Changes to a minibinder against a Thermotogae heavy metal transport/detoxification protein

The target was a heavy metal transport/detoxification protein from Thermotogae, or possibly one domain of it.

Target sequence: MKIWIDGMSCEHCRKRVERQLEMLEEVRKVSVDLDSGIAFLSGAGLTPDRIVEAIKNAGYEVKEIEED

Starting 83-residue binder: SYHLRKMLAKAAAVSTEAELMDMFDDIIDLVEQGKLSQKDVERIFAALDKAIKKNQPEKYEEYSEMMDENADIIMDLVLRLNQ

Co-folded model of the target and the binder:
């Protein structure tokens, strides 16, 4: 799953997003790329609504989700 | 804006723990006054990260941990005040 995140521009903010996503039980791996603003997630039973909510709680907006 | 420019200039000169803590206090005060947006805070943190890498590379890991913690505090504050 690929998620495009808007408004994230610092390393410490990137780490905050990673921590929020890693707390989700269904998430196994998270990689957030600061330069592209893309989060790469793998896991079981990933739901877009929960992921959007977690990113919003971290202070950012989701532009697009691609479930590959 | 005036406050963002002032904070960015101050961030570039940060090299000690005391200076870094002063930056966090200043950011919190300005956010509470409605004078820094979320984007402004992001820019200031990016400037601090660059400054610490340049001015105190040997202590970067230690100061980066402080920045991680204060990014959480400050972003939670920004989100609460945008209610």
């Amino acid at each position: 799953m690929k998620i495009w995140i808007d408004g994230m521009s610092c390393e410490h903010c990137r780490k905050r997003v990673e921590r929020q996503l890693e707390m989700l039980e269904e998430v196994r791996k998270v990689s957030v790329d600061l330069d592209s603003g893309i989060a790469f997630l793998s896991g079981a039973g990933l739901t877009p609504d929960r992921i959007v909510e977690a990113i919003k709680n971290a202070g950012y907006e989701v532009k697009e989700i691609e479930e590959d | 804006s005036y406050h963002l420019r002032k904070m960015l200039a101050k961030a570039a000169a940060v090299s000690t723990e005391a200076e870094l803590m002063d930056m966090f206090d200043d950011i919190i005060d300005l956010v509470e006054q409605g004078k820094l947006s979320q984007k402004d805070v992001e820019r200031i943190f990016a400037a601090l990260d660059k400054a610490i890498k340049k001015n105190q590379p040997e202590k970067y890991e230690e100061y980066s941990e402080m920045m991680d913690e204060n990014a959480d505090i400050i972003m939670d504050l920004v989100l609460r005040l945008n209610q």

The target site comprised loop residues G7, S9, C10, G59 and Y60 and helical residues E11, H12, C13, K15, R16, R19, K56, N57 and A58. The binder met it with helices 3 and 4. All structures and outcomes here came from computational prediction, not laboratory measurement.

Each design was built on and compared with the best so far, called the reference. Changed residues are always the binder's.

Design 1. E42K replaced a helix 3 glutamate that hydrogen-bonded to the target's S9, Y60 and C10 backbone and packed against C13 and Y60. The variant was predicted to engage the target less strongly than the reference did. No reliable pose emerged. Lysine's side chain cannot accept hydrogen bonds, which probably mattered beside these hydroxyl and backbone donors.

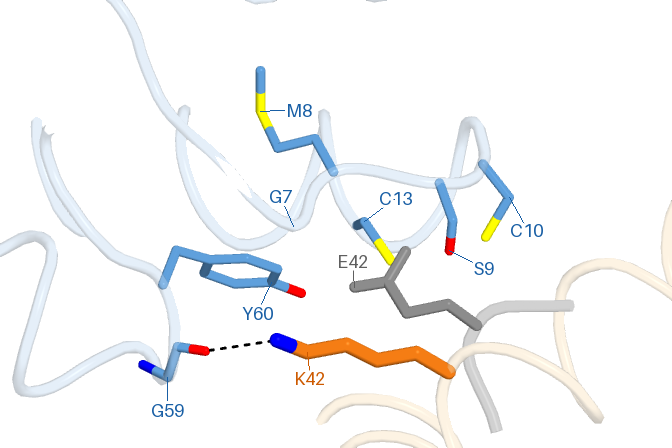
E42K near target S9, C10, C13 and Y60, with the old side chain gray, the new one orange and target residues blue. The close-ups each come from a single predicted structure, whose polar contacts are dashed; a bond that most other predictions lack is treated as absent in the text.

Design 2. A46D changed a helix 3 alanine that only grazed target S9 and C10. The predicted binding verdict was favorable, and this became the reference. Aspartate also only grazed them, so the contacts did not explain the gain.

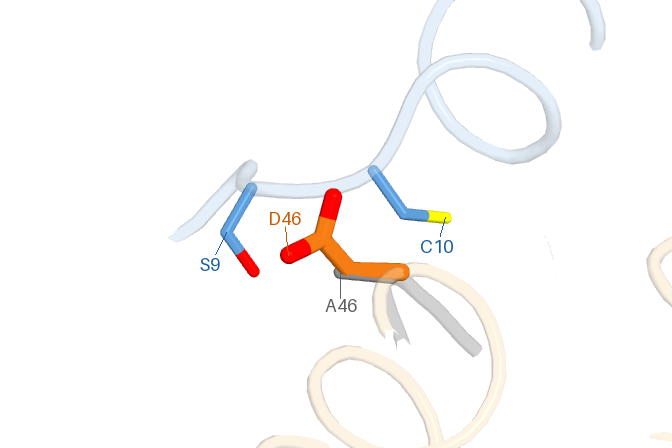
A46D beside target S9 and C10.

Design 3. E42Q neutralized the glutamate, which now hydrogen-bonded to target S9 and Y60 and packed against M8, C13 and Y60. The change likely made a looser binder, according to the prediction. Glutamine bonded to S9 and the G7 backbone but not to Y60, suggesting that a carboxylate suited these hydroxyls better than an amide.

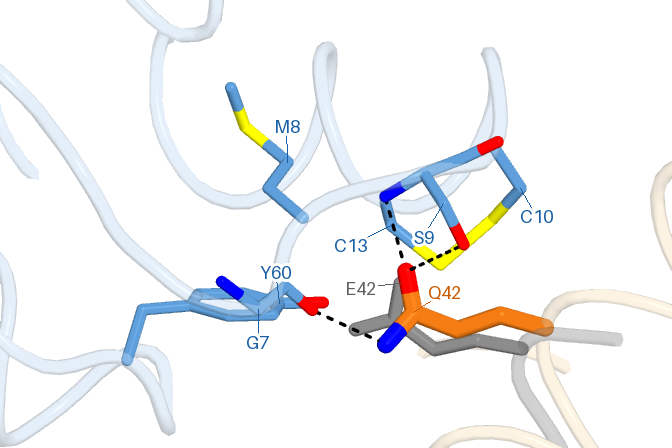
E42Q among target G7, S9, C10, C13 and Y60.

Design 4. Q38H altered a helix 3 glutamine that lay against target G59 and hydrogen-bonded to its backbone. The modelled complex showed essentially unchanged binding, and the reference stayed. Histidine packed against G59 and Y60, perhaps making up for the lost hydrogen bond.

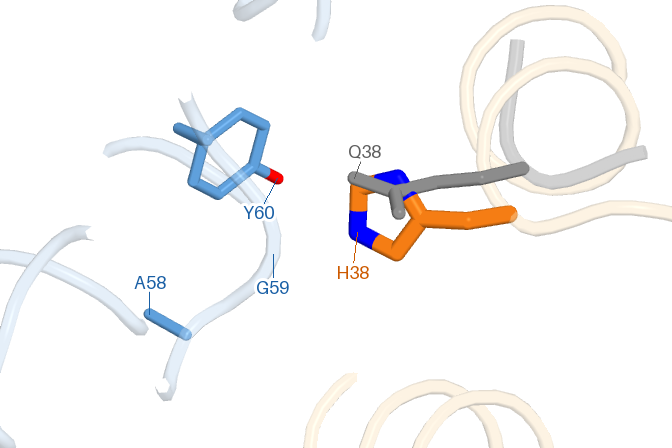
Q38H near target G59 and Y60.

Design 5. D49L replaced a helix 3 aspartate that touched and hydrogen-bonded to target H12. The variant was predicted to engage the target far less strongly than the reference. Its placement was uncertain. Leucine offered the imidazole no polar partner, a plausible cause.

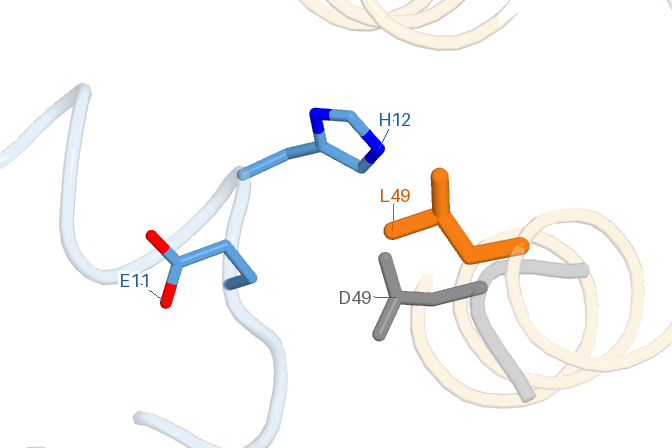
D49L near target E11 and H12.

Design 6. M67S shortened a helix 4 methionine resting against target H12. The computed verdict on binding was unfavorable. Serine still touched H12, but binder D49 lost its hold on that histidine, while D72 gained a salt bridge to target R16. The cost may have come from rearrangement around H12.

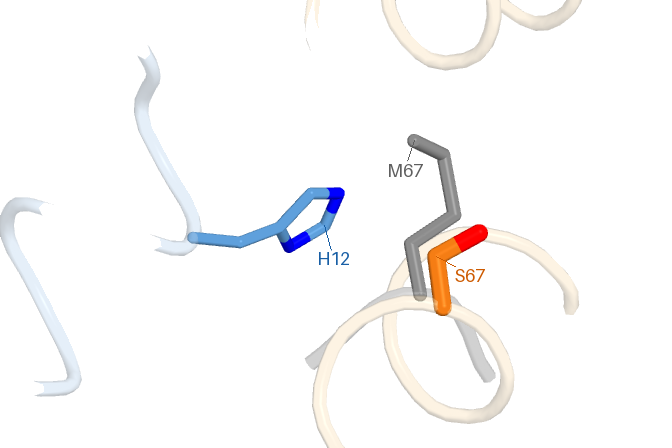
M67S beside target H12.

Design 7. E42K+L48M combined lysine in place of the glutamate bonded to target S9 and Y60 with a change at a helix 3 leucine that had no steady target contact. The pair was predicted to make a much looser binder. No dependable complex was found. E42K had already hurt in design 1 and was the likelier cause, although L48M was never tested alone.

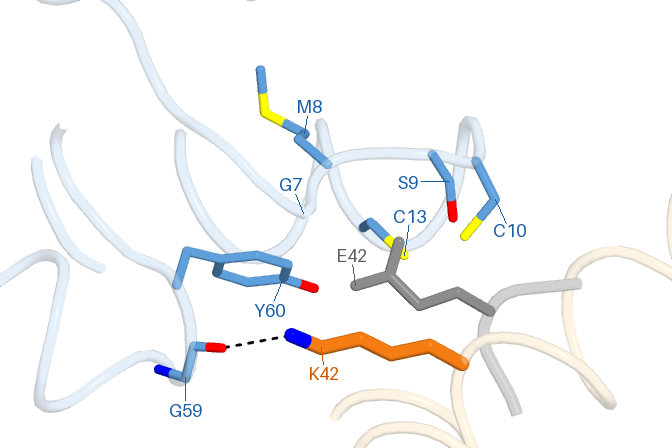
The E42K change near target S9, C10, C13 and Y60.

Design 8. M75D put a carboxylate where a helix 4 methionine had packed against target R16. The modelled complex showed severely impaired binding, with no trustworthy pose. Although arginine attracts acids, this position probably needed a long nonpolar side chain, and a third acid beside binder D72 and D76 may have crowded like charges.

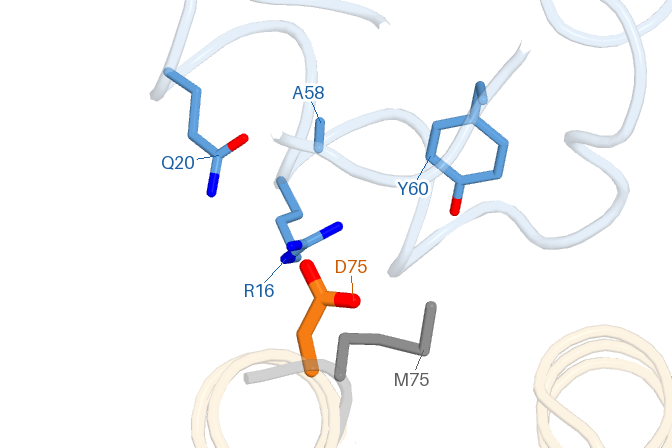
M75D overlaid on the reference's pose, near target R16, Q20, A58 and Y60.

Design 9. E42Q+F45S changed both the glutamate at target S9 and Y60 and a helix 3 phenylalanine packed against C10 and H12. The variant was expected to engage the target far less strongly than the reference. It could not be placed with confidence. E42Q alone had cost less on the same reference, so losing the aromatic ring probably added to the damage.

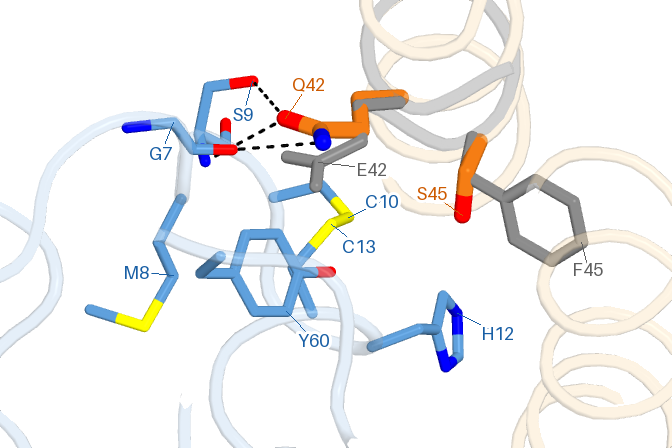
E42Q+F45S near target S9, C10, H12 and Y60.

Design 10. D68Y+D72Q removed two helix 4 acids. D68 had hydrogen-bonded to target H12 and formed a salt bridge with K15, while D72 had paired with R19. The predicted binding verdict was strongly unfavorable, and the pose was unresolved. Lost charge pairing or tyrosine's bulk could have been responsible, and the two changes could not be separated.

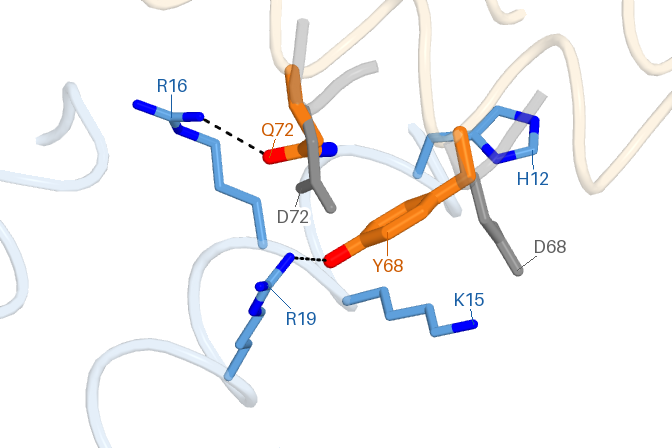
D68Y+D72Q facing target H12, K15, R16 and R19.

Design 11. M67F put an aromatic ring in place of the methionine against target H12. It likely made a looser binder, by the prediction. Phenylalanine found no steady contact, and hydrogen bonds from binder D49 to H12 and from binder E42 to the S9 backbone disappeared. The rigid ring may have fitted poorly and shifted the interface.

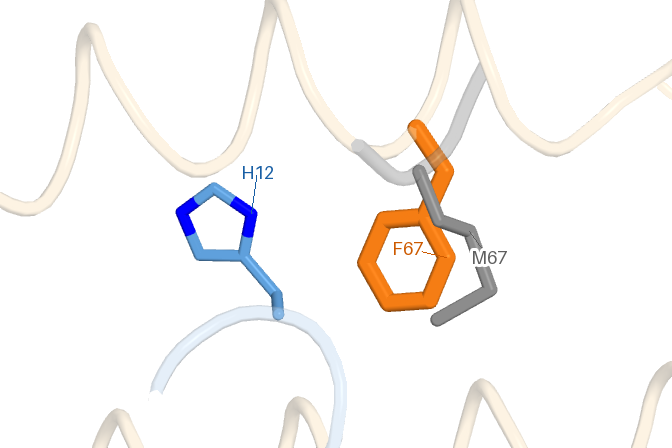
M67F near target H12.

Design 12. E42L+S64T replaced the glutamate bonded to target S9 and Y60, along with a helix 4 serine that now only brushed H12 and K15. The computed complex showed greatly impaired binding and no settled pose. Leucine's inability to hydrogen-bond fitted the earlier losses at position 42, but a contribution from S64T could not be excluded.

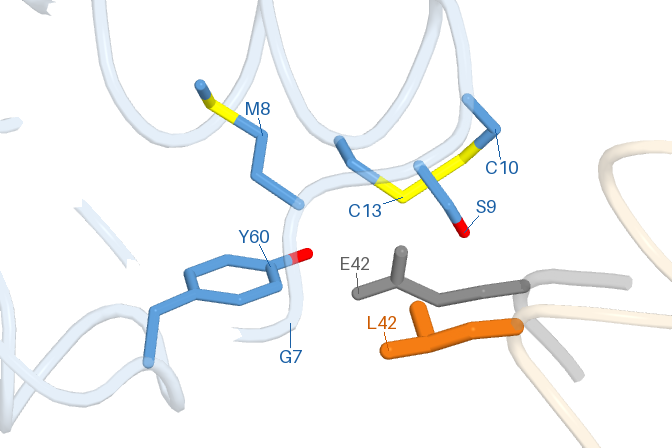
The E42L change near target S9, C10, C13 and Y60.

Design 13. M67G removed the side chain that lay against target H12. The variant was predicted to engage the target about as strongly as the reference, which was retained. Glycine scarcely reached H12 and binder D49 lost contact with it, but binder D68 gained a backbone hydrogen bond to H12 and D72 paired with R16. That may have compensated. Methionine thus seemed dispensable, and losing the D49 contact could not alone explain designs 6 and 11.

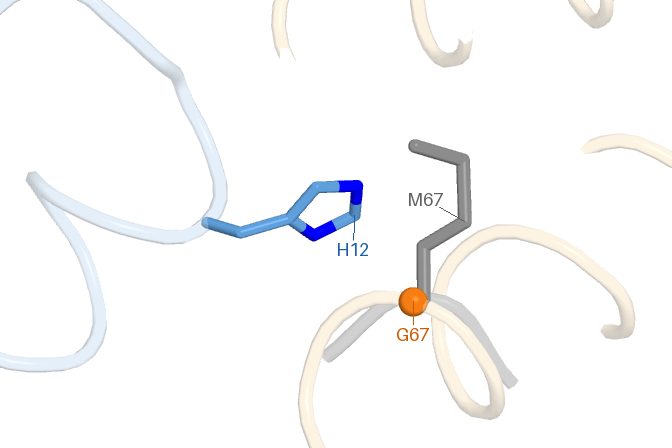
M67G near target H12.

Design 14. A71F enlarged a helix 4 alanine that touched target H12. The predicted verdict on binding was favorable, and this became the reference. The ring packed against H12, C13 and R16, probably filling space that alanine had left empty. Binder K39, S64 and D72 gained polar contacts with the G7 backbone, K15 and R16, respectively, although binder F45 no longer packed against C10.

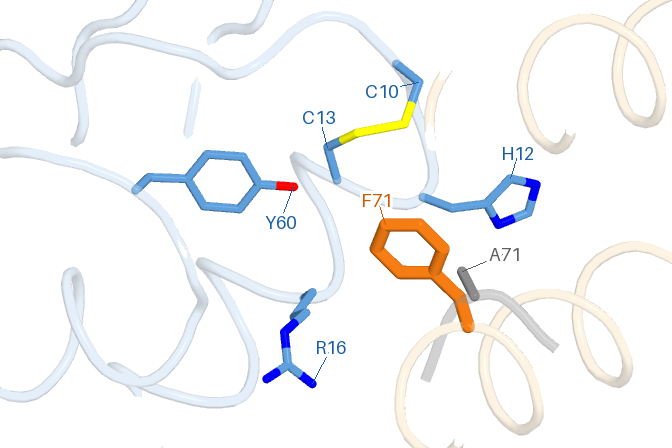
A71F among target C10, H12, C13 and R16.

Design 15. D46N+V78I changed the aspartate grazing target S9 and C10 and a helix 4 valine with no steady target contact. The pair was predicted to make a tighter binder, and both changes were carried forward. N46 hydrogen-bonded to the S9 backbone and packed against C10, which binder F71 now also reached. I78 still lacked a steady contact. The amide, able to donate as well as accept hydrogen bonds, offered the more visible explanation, but neither change was isolated.

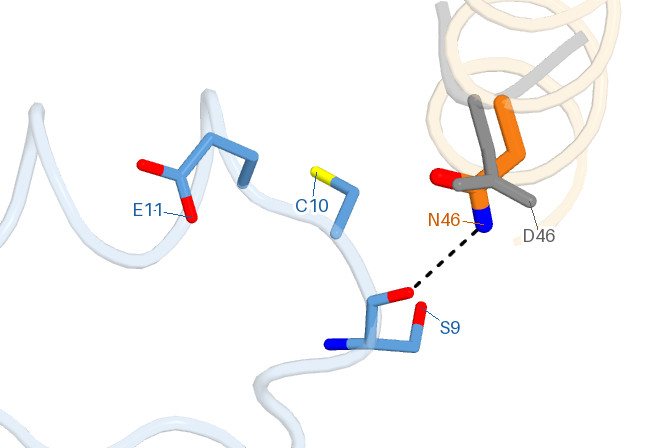
The D46N change beside target S9, C10 and E11.

Design 16. E42K was applied to the new reference, where the glutamate hydrogen-bonded to target S9 and Y60 and packed against C10 and C13. The modelled complex showed sharply impaired binding. Lysine bonded to the G7 backbone and touched C13 and Y60, but the bonds to S9 and Y60 were gone, as was that from binder Q38 to G59. The gains elsewhere had apparently not removed the need for the carboxylate.

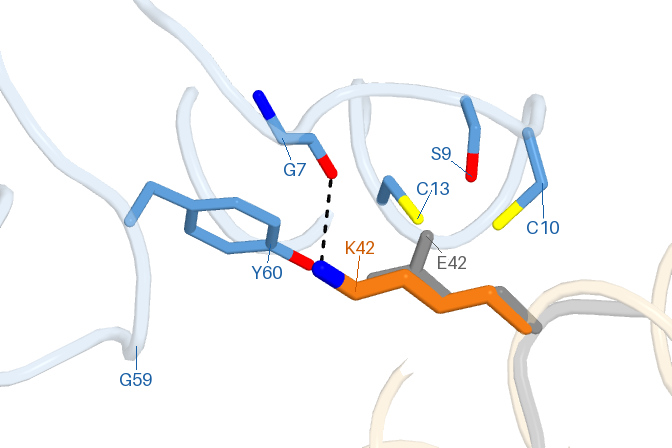
E42K among target G7, S9, C13 and Y60.

Design 17. S64K+D72Q changed the serine brushing target H12 and K15 and the aspartate salt-bridged to R16 and R19. The variant was predicted to engage the target much less strongly than the reference. K64 paired with target E11 but sat near the like-charged R14. Q72 touched both arginines and hydrogen-bonded to R16 without charge pairing, and binder D68 lost its salt bridge to K15. Poorer electrostatic matching was the likely reason, though neither change could be blamed alone.

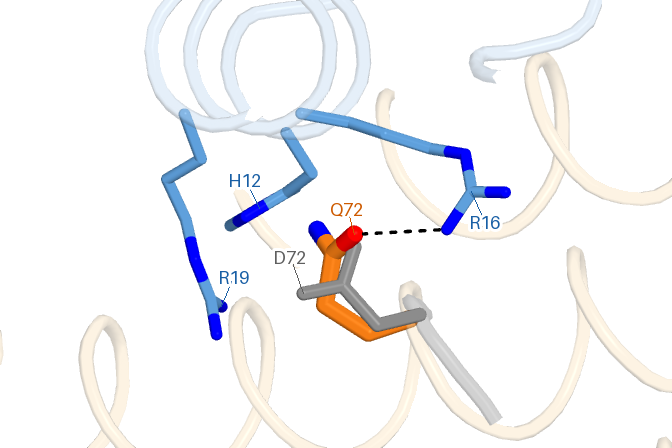
The D72Q change near target H12, R16 and R19.

The best overall was design 15, carrying A46N+A71F+V78I relative to the start. It was predicted to bind far better than the starting binder, with a confidently modelled interface.

Final sequence: SYHLRKMLAKAAAVSTEAELMDMFDDIIDLVEQGKLSQKDVERIFNALDKAIKKNQPEKYEEYSEMMDENFDIIMDLILRLNQ

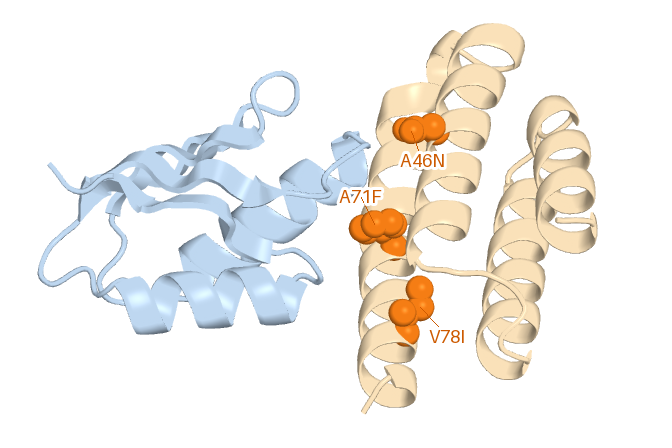
The final complex, with the target pale blue, the binder pale orange and side chains that differ from the start as orange spheres.

For this target, the predictions favored a polar grip on the S9 loop, nonpolar packing around H12 and R16, and acids facing the basic helix. On binder helix 3, they favored glutamate at 42 for target S9 and Y60, aspartate at 49 for H12 and probably an aromatic at 45. Asparagine at 46 suited the loop, though it was tested only alongside I78. On helix 4, they favored phenylalanine at 71 across C10, H12, C13 and R16, and methionine at 75 against R16. Binder D68, D72 and D76 matched target K15, R16 and R19, although the evidence for D68 and D72 came from paired changes and D76 was never varied.

Binder position 38 tolerated histidine, and 67 tolerated glycine but not serine or phenylalanine. The predictions argued against replacing E42, even with glutamine, putting leucine at 49 or an acid at 75, and, less directly, shrinking F45 or stripping negative charge from helix 4.